Researcher: This site on bacterial dihydroneopterin aldolase sets two tryptophans among charged side chains, so a binder must reckon with both oily rings and groups that prefer water.

The target is: MDKIFLRELKVETIIGFWEWERRLKQVVSIDLEIGTDARIAAACDGIAGTLNYEQLAKRLLEFVGESKYQMVETLATAVGRIVVAEFGAPWVKVSVAKPGAIPKAREVGVVIERTAADYA

The starting 69-residue minibinder is: SEEEEEELQEAMLQTLLAAVEQMERRGESLEEIIQFLEDVIEEMEENSNGEFSYFIEEAKELLARYRAQ

The two are predicted to dock like this:
């Protein structure tokens, strides 16, 4: 399966279980891999054959920045819904990470995979 | 495991330290930082049933440092 990717989309958001965590915004890093057929875009050499990832990035920056989830798993699931249900992707792999949240680890986070059937 | 519980509390402590650092960079007052730390300790003591004693102890030490300023 051909894939479009978006890497390290950084967004300030409220994320955390404890009320004290939720009083300040934290930076999350979002990675996407989105199923596509690159042969379609290559055949016409035009934007009509591909995902509008500029609009997707704008949508996600707004959605995630306004979100207030407790768990990264919930945030990731909601991001996957936007990609699949709003942007028509057949498949998405979503990673949501908190850089520097654990000493000596670069990041900690969740990776999920979703299709249209997961949201039907 | 005890190691996994300690790692979680260490991660929470790093989040707390980052929050206080952010408050300082935004120019929040010493009194506001002290109140925040008091709120953190109260929340954790009320909701932990003793499970977060390391974090709470470290948060109290941090609070004492700010109160001494």
């Amino acid at each position: 399966m051909d894939k479009i990717f978006l890497r390290e989309l950084k967004v300030e958001t409220i994320i955390g279980f404890w009320e004290w965590e939720r009083r300040l915004k934290q930076v999350v890093s979002i990675d996407l891999e989105i199923g596509t057929d690159a042969r379609i875009a290559a055949a016409c050499d035009g934007i009509a054959g591909t995902l509008n990832y500029e609009q997707l990035a704008k949508r996600l920056l707004e959605f995630v920045g306004e979100s207030k989830y407790q768990m990264v798993e919930t945030l990731a699931t909601a991001v996957g819904r936007i990609v699949v249900a709003e942007f028509g992707a057949p498949w998405v792999k979503v990673s949501v990470a908190k850089p520097g949240a654990i000493p000596k680890a670069r990041e900690v986070g969740v990776v999920i995979e979703r299709t249209a059937a997961d949201y039907a | 495991s005890e190691e996994e519980e300690e790692e979680l509390q260490e991660a929470m402590l790093q989040t707390l330290l980052a929050a206080v650092e952010q408050m300082e960079r935004r120019g929040e007052s010493l009194e506001e930082i002290i109140q925040f730390l008091e709120d953190v300790i109260e929340e954790m003591e009320e909701n932990s049933n003793g499970e977060f004693s390391y974090f709470i102890e470290e948060a109290k030490e941090l609070l004492a440092r700010y109160r001494a300023q």

Modeller: Every structure and binding effect we discuss is predicted by computation, not measured. Each trial is compared with the running best, and only improvements carry forward.

Researcher: What does M44Q do in the binder's second helix?

Modeller: Predicted affinity is far lower. Met44 lies against the target's Trp18, and with glutamine no reliable complex emerges. A polar amide probably makes a poor cover for that ring.

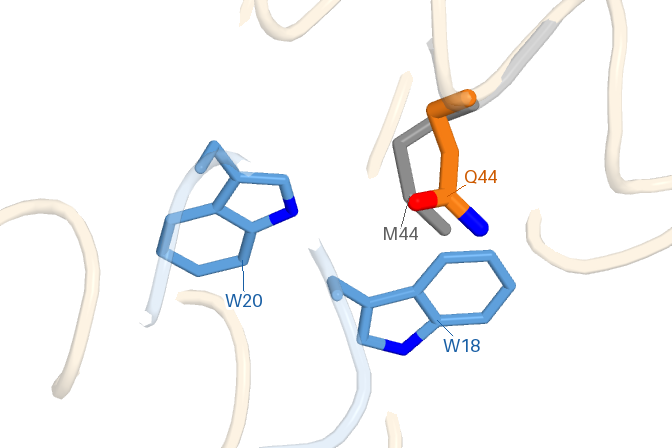
M44Q is overlaid on the earlier pose, with the old side chain gray, the new orange, and target Trp18 and Trp20 blue. Dashes in these pictures mark polar contacts in a single prediction; the description keeps to bonds found in a majority of the models.

Researcher: And E31A, in the same helix?

Modeller: It is predicted to be neutral. Neither side chain holds a target contact, and a contact gained between binder Ala19 and target Leu24 brings no evident benefit.

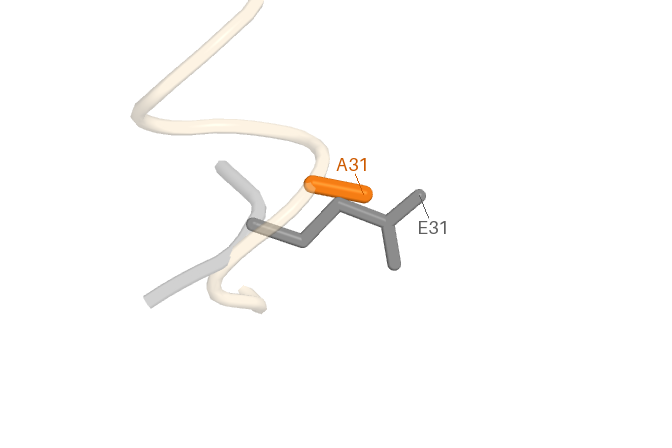
E31A is shown with no target residue close enough to draw.

Researcher: What about L8R in the first helix?

Modeller: Predicted affinity is about the same. Neither leucine nor arginine steadily engages the target.

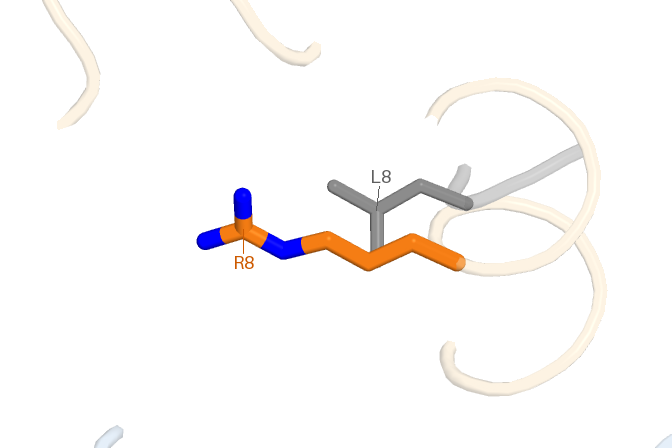
L8R appears without any nearby target residue.

Researcher: How does A19F+Y66V fare?

Modeller: It is a predicted gain and becomes the running best. In the first helix, Ala19 only grazes target Leu24, whereas Phe19 spreads across target Trp20, Glu21, Leu24 and Gln26. Position 66, in the third helix, has no lasting contact either way. The added packing plausibly helps, but neither substitution is tested alone.

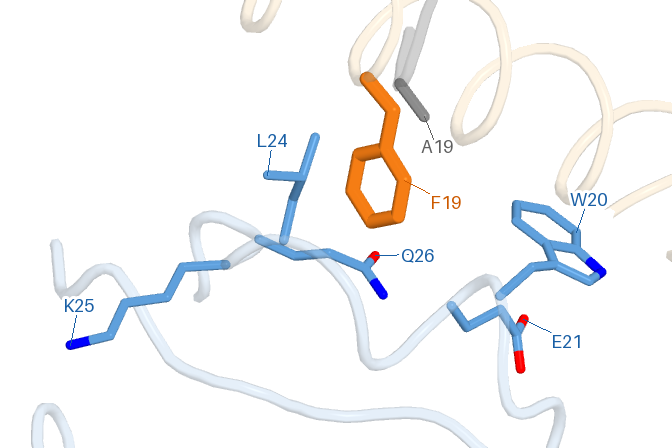
A19F is shown with target Trp20, Glu21, Leu24, Lys25 and Gln26.

Researcher: What comes of Q14T?

Modeller: The predicted effect is negligible. Binder Gln14 rests on target Pro103; threonine instead meets target Ala101 and hydrogen-bonds to its backbone, while binder Glu10 loses Pro103. These changes may cancel.

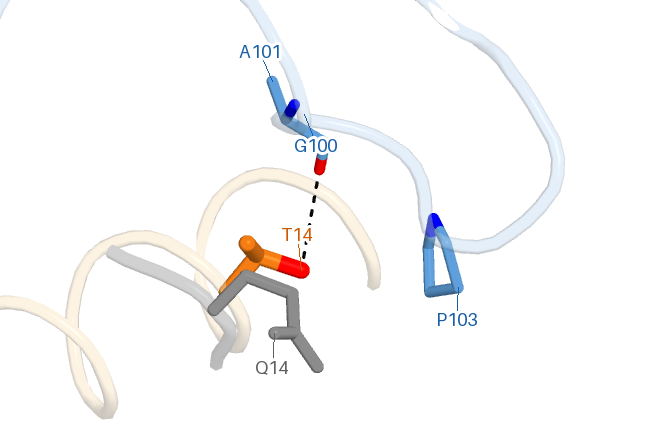
Q14T appears beside target Gly100, Ala101 and Pro103.

Researcher: And E7L, early in the first helix?

Modeller: Predicted affinity is higher, so it is kept. Glutamate has no steady contact, and leucine just brushes target Ile102. A nonpolar neighbor may suit isoleucine, though so light a touch hardly explains the gain.

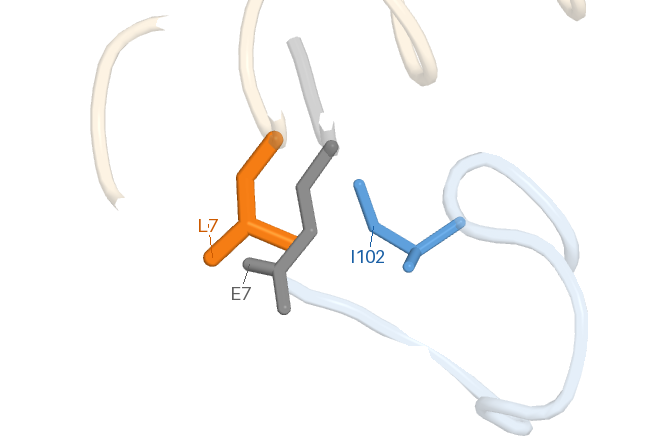
E7L is shown near target Ile102.

Researcher: What does F19M do?

Modeller: It is computed to be neutral. Methionine keeps target Trp20, Glu21 and Leu24 and trades Gln26 for Arg23, suggesting that a flexible hydrophobic chain can stand in for the ring.

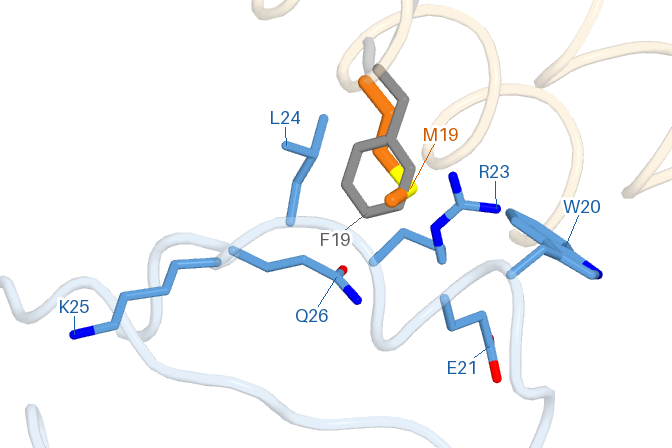
F19M appears among target Trp20, Glu21, Arg23, Leu24 and Gln26.

Researcher: And F36N+F55L?

Modeller: The predicted loss is large, with no dependable binding pose. These phenylalanines, from the second and third helices, both meet target Trp20, and Phe36 also meets target Arg23. Smaller replacements, one polar, probably dismantle the tryptophan's shelter.

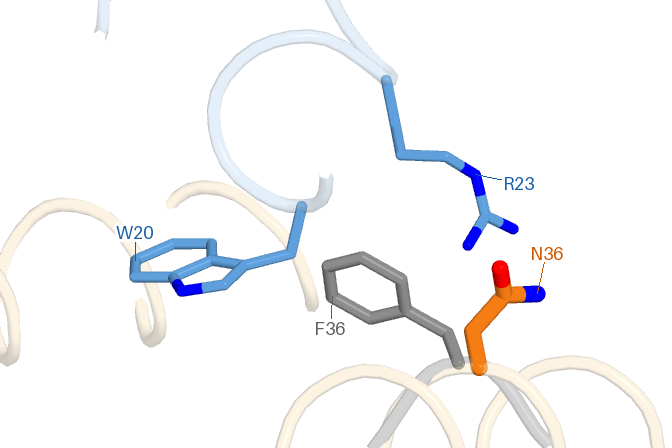
F36N is overlaid on the earlier pose beside target Trp20 and Arg23.

Researcher: What about F36D+M44V?

Modeller: It is predicted to be strongly deleterious, and the binder's placement becomes uncertain. In the running best, Phe36 covers target Trp20 and Arg23, and Met44 reaches both target tryptophans. Aspartate brings charge into that oily patch and valine has less reach; either could be responsible.

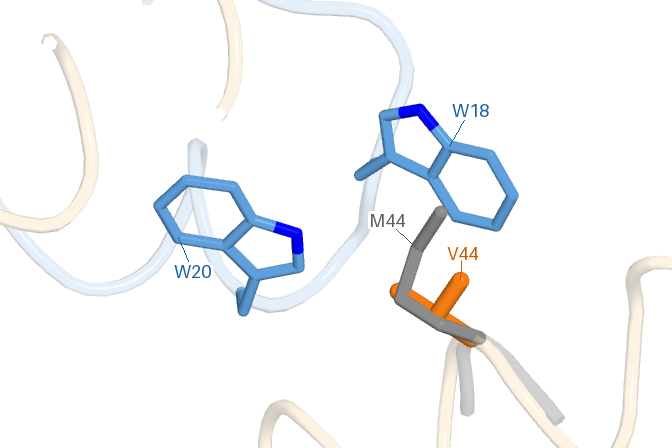
M44V is shown with target Trp18 and Trp20.

Researcher: How does D39P+V40Y turn out?

Modeller: It is computed to be highly unfavorable, leaving no credible complex. Binder Asp39 normally forms a salt bridge with target Arg23, and Val40 sits against target Trp20. Proline may disrupt the second helix and tyrosine may crowd the tryptophan, but their effects cannot be separated.

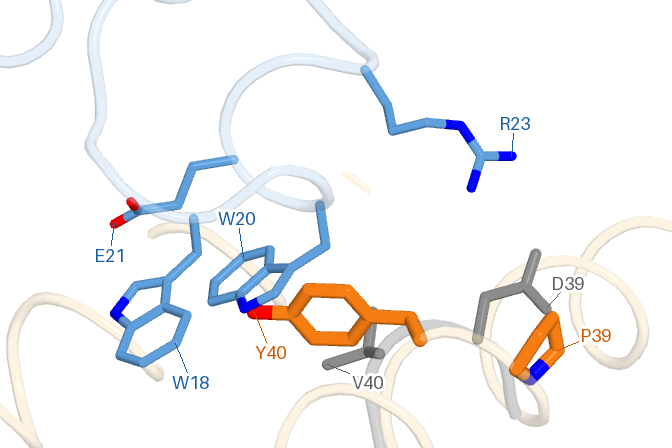
D39P+V40Y is overlaid on the earlier pose with target Trp18, Trp20, Glu21 and Arg23.

Researcher: And L16M in the first helix?

Modeller: Predicted affinity hardly moves. Both hydrophobic side chains lie against target Trp20, and a new contact between binder Met23 and target Leu24 gives no clear advantage.

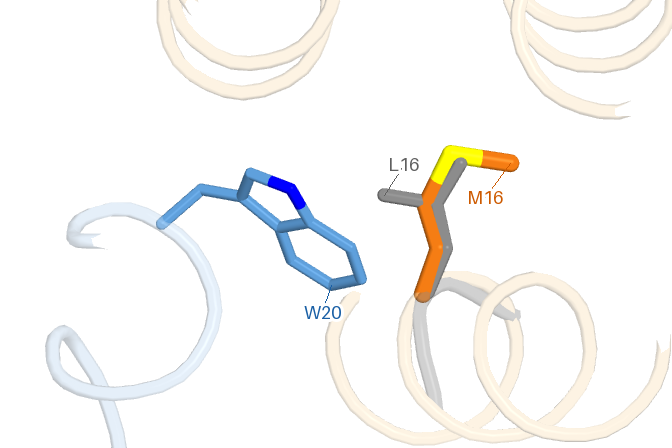
L16M appears beside target Trp20.

Researcher: What happens with L7E+M44L?

Modeller: The predicted effect is negative. Position 7 skims target Ile102 either way, while Leu44 retains target Trp18 but loses methionine's contact with Trp20. That may cost something, though the pair also reverses an earlier predicted gain.

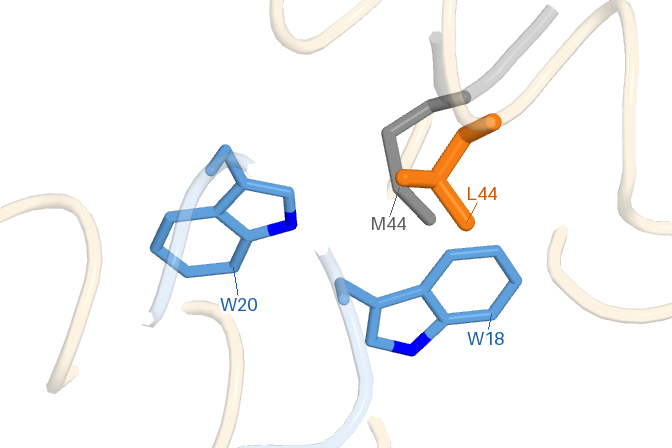
M44L is shown with target Trp18 and Trp20.

Researcher: And E43S in the second helix?

Modeller: Predicted affinity is lower. Glu43 lies along target Trp18 and Glu19 and hydrogen-bonds to the backbone of Glu19 and Trp20. Serine, presumably too short, keeps none of this, and binder Phe36 also loses target Trp20.

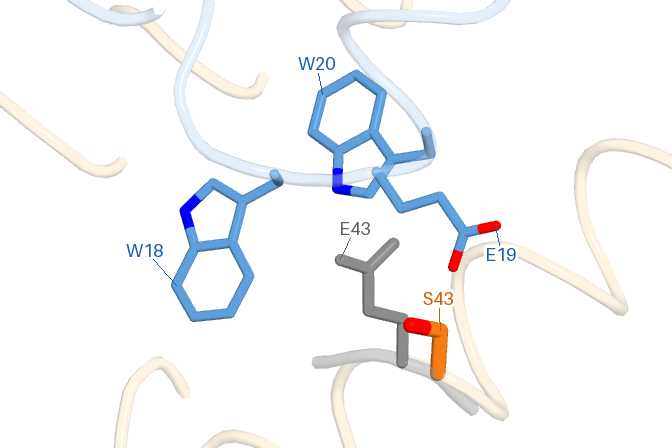
E43S appears with target Trp18, Glu19 and Trp20.

Researcher: What about F36H+F52L+F55M?

Modeller: There is a large predicted loss, and no trustworthy pose. Binder Phe52, in a loop, meets target Trp18, while Phe36 and Phe55 meet target Trp20. Broad nonpolar rings seem to suit these tryptophans, although no single substitution can be blamed.

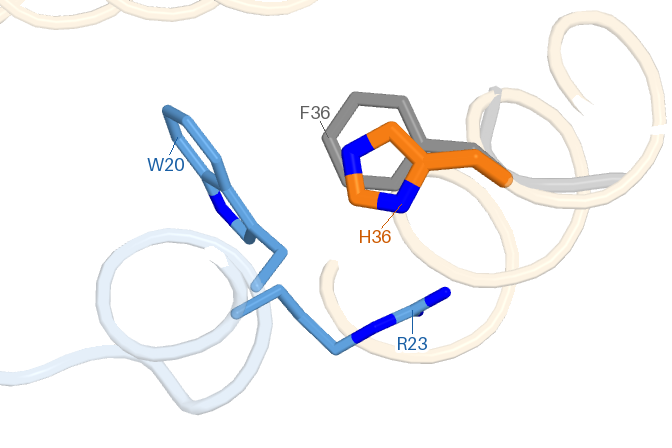
F36H is overlaid on the earlier pose near target Trp20 and Arg23.

Researcher: How does A11E+F19L+N47K do?

Modeller: The combination is predicted to be neutral. In the first helix, Glu11 firms up alanine's faint contacts with target Ala101 and Ile102 and forms a salt bridge with target Lys98. Binder Gln22 gains a hydrogen bond to the target's Lys25 backbone. However, Leu19 gives up target Glu21 and Gln26, and Lys47 only grazes target Trp18, where asparagine packs. Gains and losses may balance.

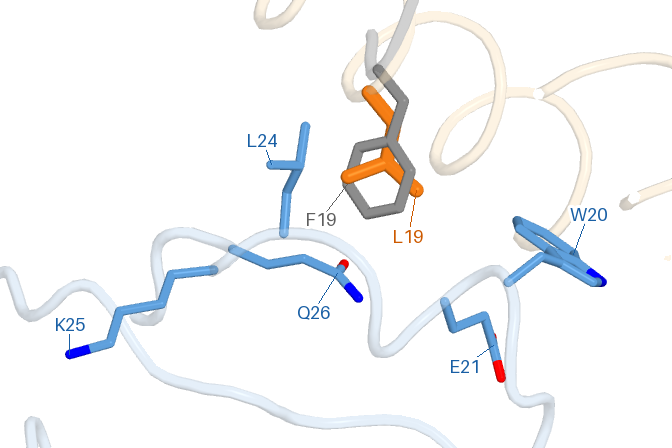
F19L is shown with target Trp20, Glu21, Leu24, Lys25 and Gln26.

Researcher: And A11E+Q22K+V40A?

Modeller: It is predicted to be beneficial, and all three carry forward. Glu11 again engages target Lys98, Ala101 and Ile102. Lys22 keeps glutamine's contact with target Leu24, adding a salt bridge to target Glu12 and a hydrogen bond to the Lys25 backbone. Ala40, like valine, touches target Trp20. Elsewhere, binder Glu28 pairs with target Arg23, while binder Met12 and Phe19 lose target Trp18 and Trp20, respectively. Complementary charges may explain the gain, but it belongs to the set.

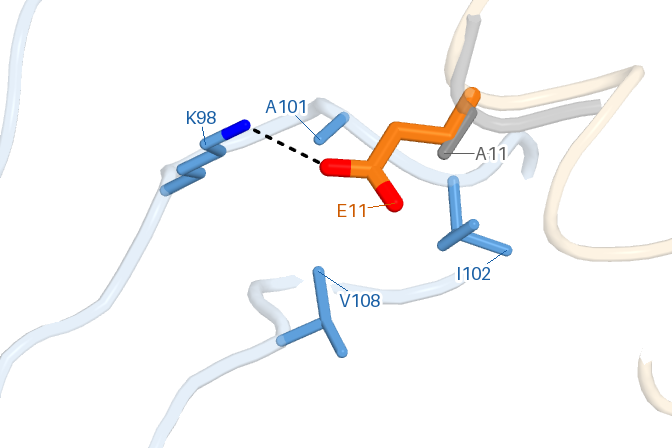
A11E appears with target Lys98, Ala101, Ile102 and Val108.

Researcher: What does F19Y do?

Modeller: It is computed to be unfavorable. Phe19 now meets target Glu21, Arg23, Leu24 and Gln26. Tyrosine swaps Arg23 for Trp20 and hydrogen-bonds to Gln26 and the backbone of Glu21 and Leu24, while binder Lys22 loses its packing against Leu24. The contacts do not readily explain the loss; perhaps the new bonds fail to repay stripping water from the hydroxyl.

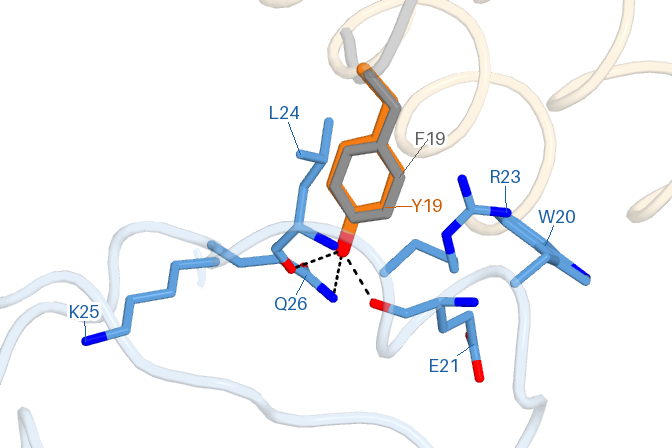
F19Y is shown among target Trp20, Glu21, Arg23, Leu24 and Gln26.

Researcher: Which design is best overall?

Modeller: The one carrying E7L+A11E+A19F+Q22K+V40A+Y66V, with a confidently modelled interface and far higher predicted affinity than the start.

Its sequence is: SEEEEELLQEEMLQTLLAFVEKMERRGESLEEIIQFLEDAIEEMEENSNGEFSYFIEEAKELLARVRAQ

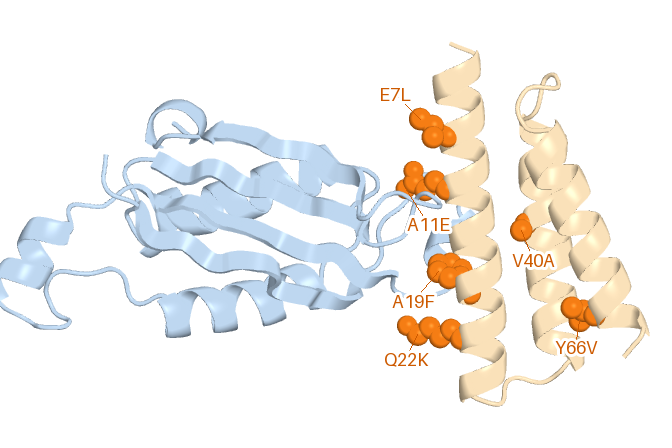
The final complex shows the target pale blue, the binder pale orange, and side chains differing from the start as orange spheres.

Researcher: So what does this target want from a binder?

Modeller: The predictions favor a nonpolar cradle for target Trp18 and Trp20, built from binder Phe36, Met44, Phe52 and Phe55, with leucine or methionine at 16, a small residue at 40, and Glu43 reaching the target backbone. Binder position 19 suits phenylalanine or methionine, and 7 suits leucine over glutamate. Around that core, they favor Glu11 and Lys22 facing target Lys98 and Glu12, at least together with Ala40.

They argue against glutamine at 44, serine at 43 and tyrosine at 19. Judging from combined substitutions only, also avoid replacing the cradle's phenylalanines or pairing proline at 39 with a bulky ring at 40.